The starting design was a 114-residue nanobody (VHH) modelled against a (2Fe-2S)-binding protein from Gracilibacteria bacterium, where it sat on a site made mostly of loops. Every structure and outcome here reflects a computed view of the interface, not a laboratory measurement.

Target sequence: MTQLRIENNKGELIKEVPIDVGRVLLSQLESHDIEIPNACRTGMCAACMCKIVSGSEHVIKNLRGEPAFPLGEDEVMTCIAGVKETDETIVLQTLYE

Starting design: QVQLVESGGGLVQVGGSLRLSCVVSGSVSIIFRMGWYRQAPGKRREMVADIFMFDFTAYAGSVKGRFTISRDNAKKTSYLQMNNVKPEDTGVYYCRLHSTGDYWGQGTQVTVSS

Predicted starting complex, target first:
């Protein structure tokens, strides 16, 4: 179907992977050997946060829990977020070095 | 009840350094995120730096490598160390706190002179 595109915080491509609806983003990324920082995995600590560059309307920010604080429009905690089925590529950037 | 008070702003020469502080007063529980934002005249307020639980930090691209955010939980204080400042760093700098609520300070002016 469509792809999840992951970029580093400078906008350089890390990898494009098939979208897997129903799984949290962090798990999808880890299954393709993409390392995203994480700690709590419950939407509290923001270690797993990424920036949404495009496709934010297709991101479910609370698939497996609620963020502990309000997120900006382009912010997503990959440990609790997922994606809807869509024909558009969703682009995320890592937030930390 | 919760107040954020910024300090440390002022005039600084291009290439110089300045350290901003933000003290949180009042009763706060868990602090999820503290941040610094800035607003130049005629522009929208923009993110400069954030520090999260466990001290994960994020920076705007324009300040990466020059600014450092830190905090002291015992003093309920956030710091922004500004090094190698540029004219485009001029603006009002605001502290932000995410706890049980979303709070902003009143701002402190930073002016970079050439």
């Amino acid at each position: 179907m469509t792809q999840l595109r992951i970029e580093n915080n400078k906008g350089e491509l890390i990898k494009e992977v098939p979208i897997d609806v129903g799984r949290v983003l962090l798990s999808q990324l880890e299954s393709h050997d993409i390392e995203i920082p994480n700690a709590c995995r419950t939407g509290m600590c923001a270690a797993c946060m990424c920036k949404i560059v495009s496709g934010s309307e297709h991101v479910i920010k609370n698939l497996r829990g609620e963020p502990a604080f309000p997120l900006g429009e382009d912010e997503v905690m990959t440990c609790i977020a997922g994606v809807k089925e869509t024909d558009e590529t969703i682009v995320l950037q890592t937030l930390y070095e | 009840q919760v107040q954020l008070v910024e300090s440390g702003g002022g005039l600084v020469q291009v290439g110089g350094s300045l350290r901003l502080s933000c003290v949180v007063s009042g009763s706060v529980s868990i602090i999820f995120r503290m941040g610094w934002y800035r607003q130049a005249p005629g522009k929208r307020r923009e993110m400069v730096a954030d520090i999260f639980m466990f001290d994960f930090t994020a920076y705007a691209g324009s300040v990466k490598g020059r600014f450092t955010i830190s905090r002291d939980n015992a003093k309920k204080t956030s710091y922004l160390q500004m090094n190698n400042v540029k004219p485009e760093d001029t603006g009002v700098y605001y502290c932000r706190l995410h706890s049980t609520g979303d709070y902003w300070g009143q701002g402190t002016q930073v002016t970079v002179s050439s």

Residues are numbered sequentially along each chain, not by an antibody scheme. The binder's CDR2 supplied a broad hydrophobic surface. Its F52 lay against target A46, M49, F69 and Y96, its M53 and F54 gathered around target C45, and its F56 and A58 both met target Y96. Binder F32 in CDR1 covered target M44, A68 and F69, and binder H98 in CDR3 also rested on target F69. Binder R33 formed a salt bridge with target E75, close to the like charge of binder D50, while framework residue K64 paired with target E97.

Each step mutated the parent sequence, meaning the best binder design up to that point.

## Step 1: position 57

The variant with T to I at position 57 was predicted to bind the target better, and it became the parent sequence. This CDR2 residue only grazed target Y96 before and after. Isoleucine keeps threonine's branched shape without the hydroxyl, but the contacts did not explain the gain.

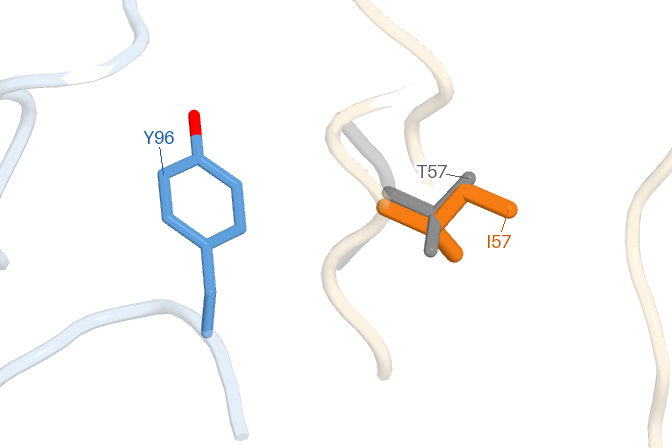
T to I at position 57 beside target Y96, with the old side chain in gray, the new one in orange and the target in blue. The close-ups each come from a single predicted structure, whose polar contacts are dashed; the text goes by what most predictions agree on, which may be fewer bonds.

## Step 2: positions 98 and 101

With H to S at position 98 and G to S at position 101, both in CDR3, predicted binding was much tighter. Binder H98 had lain against target F69 and P70, whereas S98 kept only F69 and binder S101 newly brushed P70. Binder F52 also gained target L95. A smaller residue at 98 may have let the surfaces settle together, although neither mutation was tested alone. Both were carried forward.

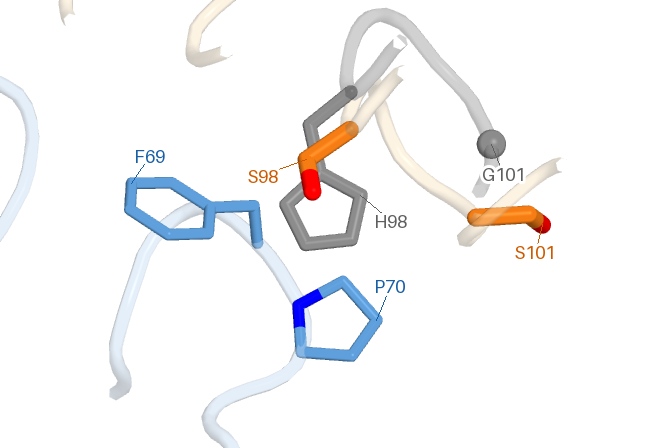
H to S at position 98 and G to S at position 101, with target F69 and P70.

## Step 3: positions 32 and 54

Against the parent sequence, the variant with F to Y at position 32 and F to L at position 54 was computed to bind tighter. Tyrosine kept an aromatic ring on target M44, A68 and F69, and leucine preserved the contact with target C45. These unchanged partners did not reveal which mutation helped, and both were retained.

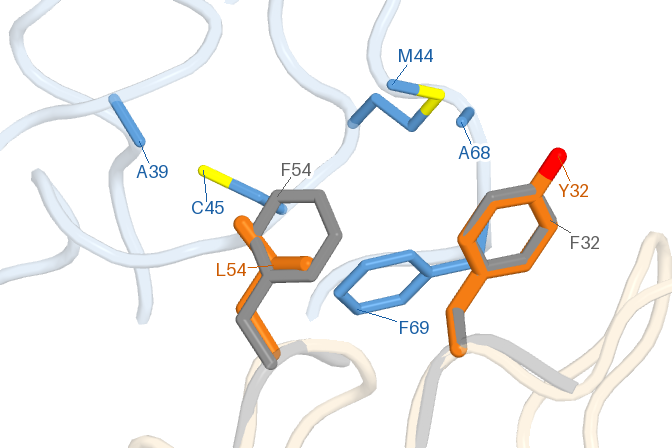
F to Y at position 32 and F to L at position 54, with target M44, C45, A68 and F69.

## Step 4: positions 33 and 57

After R to N at position 33 and I to Y at position 57, predicted engagement with the target faded sharply. The variant could not be placed reliably and was discarded. Asparagine is short and neutral, so loss of the salt bridge to target E75 was a plausible cause, though the tyrosine may have contributed.

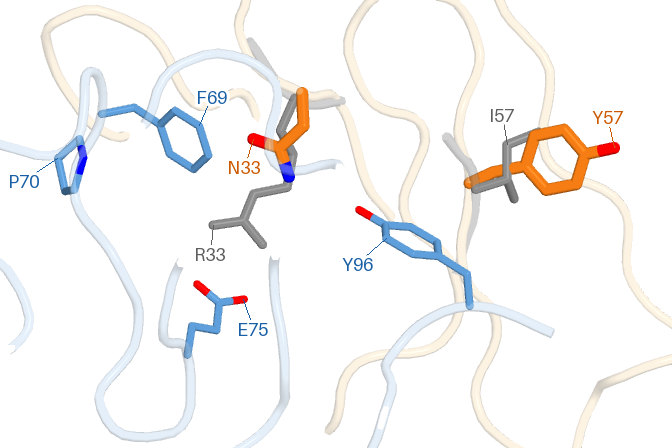
R to N at position 33 and I to Y at position 57, overlaid on the parent pose near target E75 and Y96.

## Step 5: position 102

The variant with D to W at position 102 was expected to bind worse and was not kept. The CDR3 aspartate had only skimmed target P70, while tryptophan lay against both P70 and L71. Added hydrophobic contact thus brought no net benefit, and the contacts left the decline unexplained.

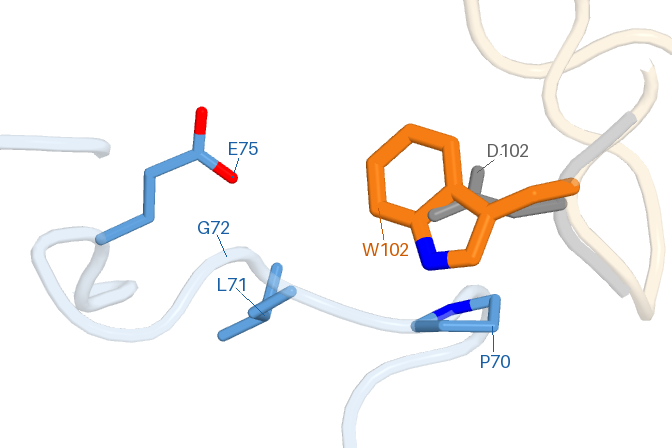
D to W at position 102, with target P70, L71, G72 and E75.

## Step 6: positions 52 and 58

With F to M at position 52 and A to L at position 58, modelled binding was much looser, and the parent sequence stood. The phenylalanine had spanned target A46, M49, F69, L95 and Y96, but methionine reached only A46. Leucine kept alanine's partners, target L95 and Y96. The missing ring was the likelier cause, although the mutations were not separated.

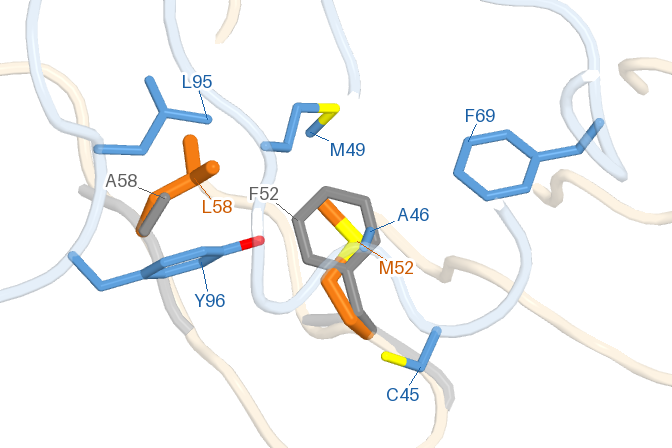
F to M at position 52 and A to L at position 58, with target A46, M49, F69, L95 and Y96.

## Step 7: position 32

Relative to the parent sequence, Y to W at position 32 gave weaker predicted binding and was dropped. Tryptophan still covered target M44, A68 and F69, but binder M53 lost its hold on target M44 and C45. The larger CDR1 ring may have disturbed the neighbouring CDR2 packing.

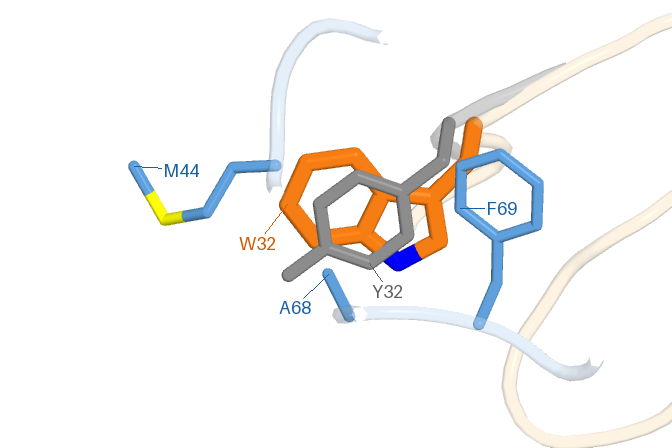
Y to W at position 32, with target M44, A68 and F69.

## Step 8: positions 33 and 101

Following R to W at position 33 and S to F at position 101, computed engagement fell steeply, and neither was kept. No dependable binding arrangement emerged. Tryptophan cannot supply the positive charge that arginine offered target E75, though added bulk at binder 101, near target P70, could also have interfered.

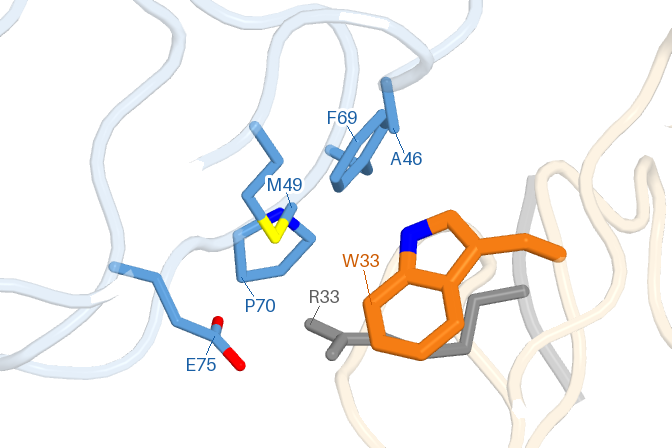
R to W at position 33, with target M49, F69, P70 and E75.

## Step 9: positions 33 and 57

The variant with R to V at position 33 and I to W at position 57 was predicted to bind far worse and was set aside. The binder adopted a different pose, with its V33 lightly touching target L95 and Y96 and its W57 grazing target A39. This suggested that the lost salt bridge to target E75 had helped orient the binder, although the tryptophan's role was unresolved.

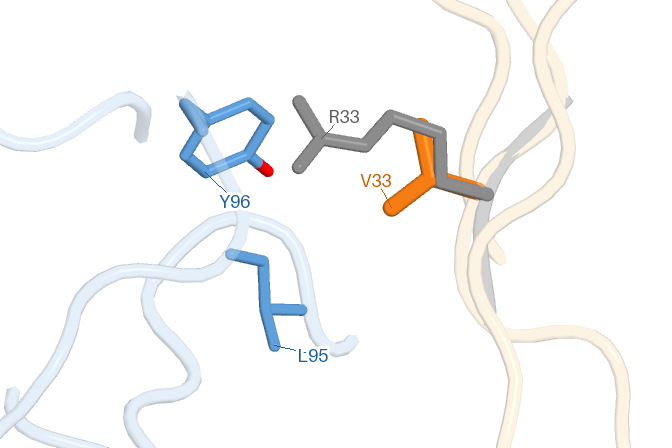
R to V at position 33, with the parent binder overlaid on the new pose near target L95 and Y96.

## Step 10: positions 52 and 101

With F to T at position 52 and S to G at position 101, expected binding was looser, so the parent sequence remained. Threonine retained only target Y96 from the ring's broad footprint, while glycine, like serine, brushed target P70. Binder M53 lost target M44 and C45.

Elsewhere, binder R33 settled against target M49 and F69, and binder D50 left the vicinity of target E75 and hydrogen bonded to target Y96. These adjustments may have partly offset the missing ring.

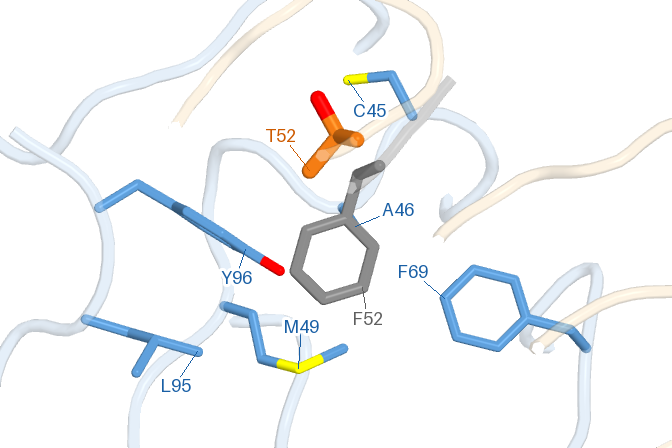
F to T at position 52, with target A46, M49, F69, L95 and Y96.

## Step 11: positions 101 and 102

Compared with the parent sequence, the variant with S to Y at position 101 and D to I at position 102 bound more weakly in the model and was rejected. Tyrosine found no stable partner, whereas isoleucine turned a glancing contact with target P70 into firmer packing. The contacts offered no clear cause, but as in step 5, a hydrophobic replacement for binder D102 accompanied a decline.

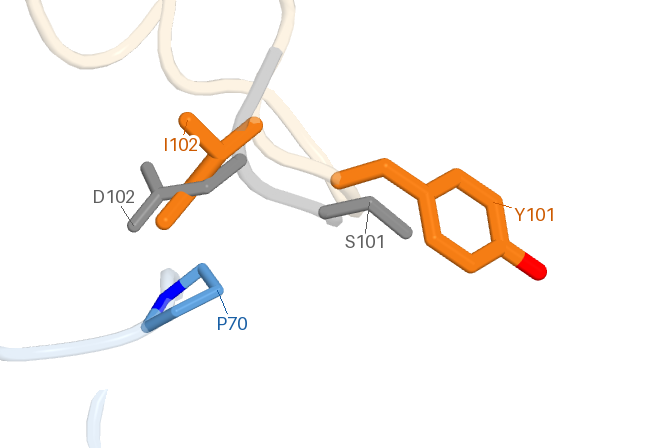
S to Y at position 101 and D to I at position 102, with target P70.

## Step 12: positions 32 and 56

After Y to I at position 32 and F to M at position 56, predicted engagement weakened greatly, and both were discarded. Isoleucine lost target M44, and methionine exchanged target A47 for P37 while keeping Y96. Binder F52, M53 and A58 lost target L95, M44 and Y96, respectively.

New contacts, including a backbone hydrogen bond between binder I57 and target E97, did not compensate. One or both aromatic rings probably supported the surrounding packing.

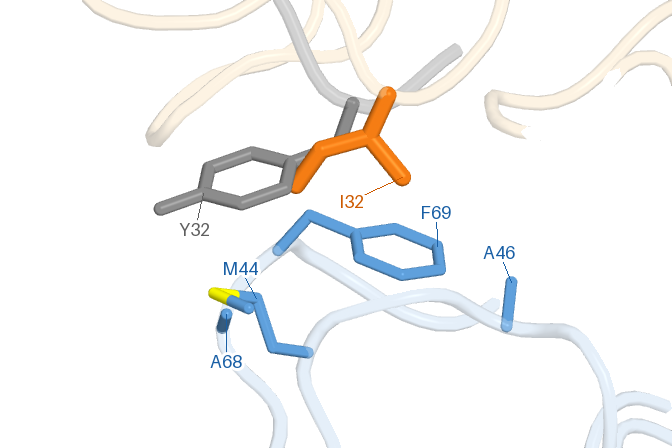
Y to I at position 32, with target M44, A46, A68 and F69.

## Step 13: positions 33 and 99

The variant with R to I at position 33 and S to G at position 99 was computed to bind far worse and was not retained. Its placement was uncertain. Isoleucine cannot form a salt bridge with target E75, and glycine may have loosened CDR3 where serine had skimmed target A68, F69 and P70.

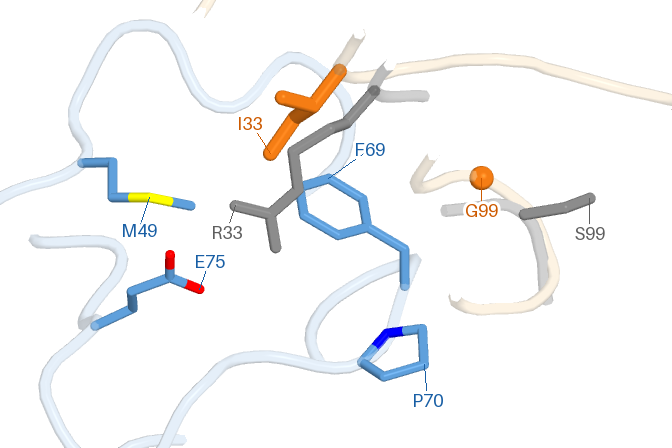
R to I at position 33 and S to G at position 99, with target M49, F69, P70 and E75.

## Step 14: position 52

With F to I at position 52 alone, predicted binding was much looser, and the mutation was dropped. The model found no trustworthy pose. Hydrophobicity by itself therefore appeared insufficient: a shorter, branched side chain presumably could not match the flat ring's reach across target A46, M49, F69, L95 and Y96.

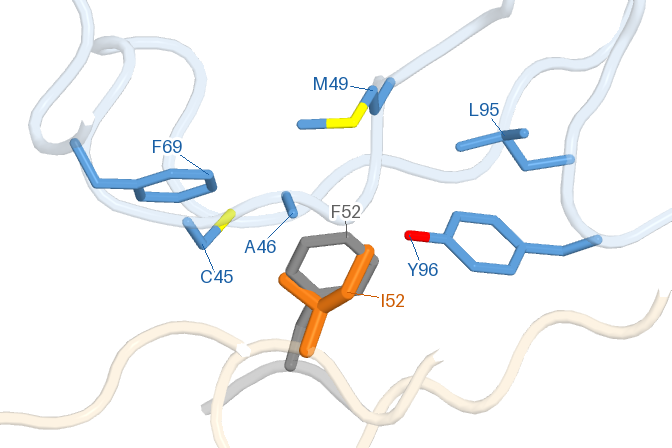
F to I at position 52, with target A46, M49, F69, L95 and Y96.

## Step 15: positions 56 and 102

Against the parent sequence, the variant with F to D at position 56 and D to W at position 102 was expected to bind far more weakly. It lacked a reliable pose and was rejected. The tryptophan alone had cost less in step 5, which implicated the aspartate. Placing a charge where phenylalanine had covered target A47 and Y96 was probably unfavorable.

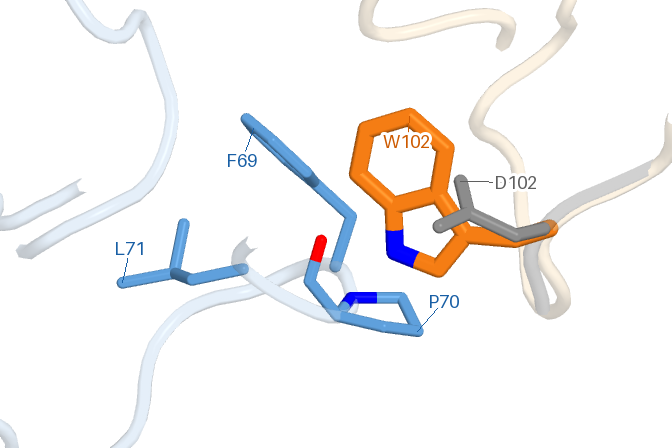
D to W at position 102, overlaid on the parent pose near target F69, P70 and L71.

## Step 16: position 99

After S to W at position 99, modelled engagement dropped sharply, and the parent sequence was kept. Serine had lightly touched target A68, F69 and P70. Tryptophan grazed only A68 and F69, while binder D102 gained packing against target P70. These small shifts did not explain so large a loss, though the bulky ring may have strained CDR3.

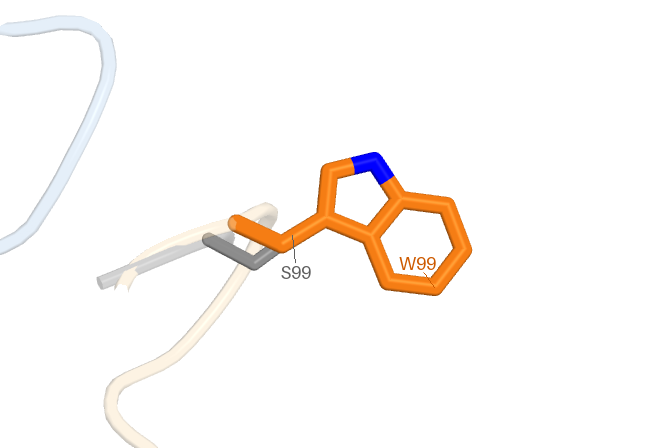
S to W at position 99, with no target residue close enough to be drawn.

## Step 17: positions 33 and 50

The variant with R to H at position 33 and D to E at position 50 was predicted to bind far worse and was not adopted. It could not be positioned with confidence. Histidine is shorter than arginine and mostly neutral, so it probably gave up the salt bridge, while the longer glutamate may have brought negative charge nearer target E75.

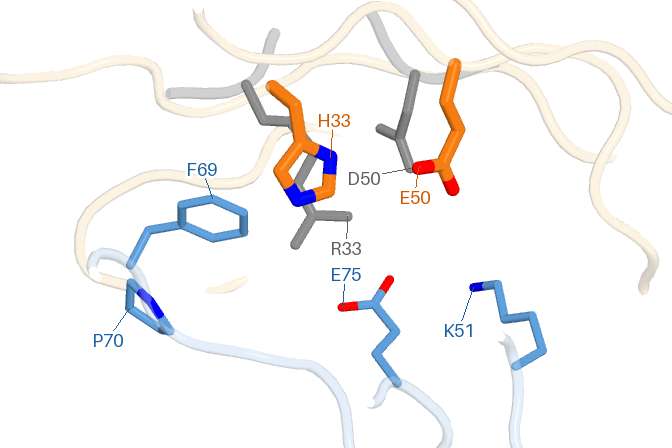
R to H at position 33 and D to E at position 50, with target K51, F69, P70 and E75.

## The resulting design and the target's preferences

The best design overall emerged from step 3. It combined F to Y at position 32, F to L at position 54, T to I at position 57, H to S at position 98 and G to S at position 101. Its interface was modelled with confidence, and it was predicted to bind far better than the starting design.

Final design: QVQLVESGGGLVQVGGSLRLSCVVSGSVSIIYRMGWYRQAPGKRREMVADIFMLDFIAYAGSVKGRFTISRDNAKKTSYLQMNNVKPEDTGVYYCRLSSTSDYWGQGTQVTVSS

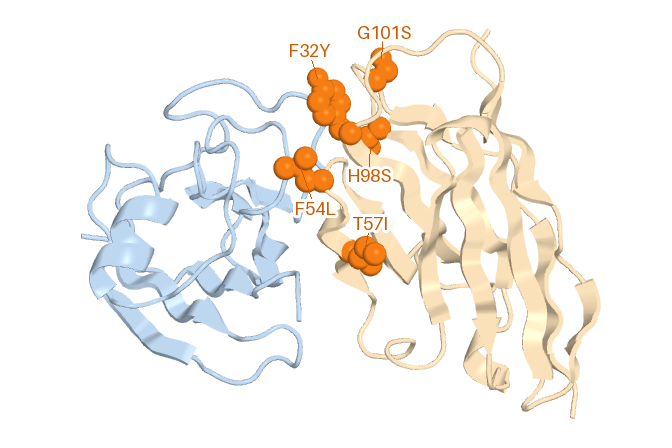
The final complex, with the target in pale blue, the binder in pale orange and side chains that differ from the start as orange spheres.

The predictions favored an aromatic, hydrophobic binder surface beside a salt bridge. Phenylalanine at binder 52 spanned the patch around target M49, F69 and Y96, and arginine at binder 33 paired with target E75. Every variant lacking that arginine fared far worse, although each carried a second mutation. Tyrosine suited binder 32, over target M44, A68 and F69, and phenylalanine suited binder 56, over target A47 and Y96. Binder M53, L54 and A58 completed the nonpolar surface, with isoleucine preferred to threonine at 57.

In CDR3, near target F69 and P70, the predictions favored small polar residues: serine at binder 98, 99 and 101, and aspartate at 102. They argued against removing the positive charge at binder 33, replacing the rings at 52 or 56 with nonaromatic side chains, enlarging 32 to tryptophan, or adding hydrophobic bulk to CDR3, even where that bulk made new contacts.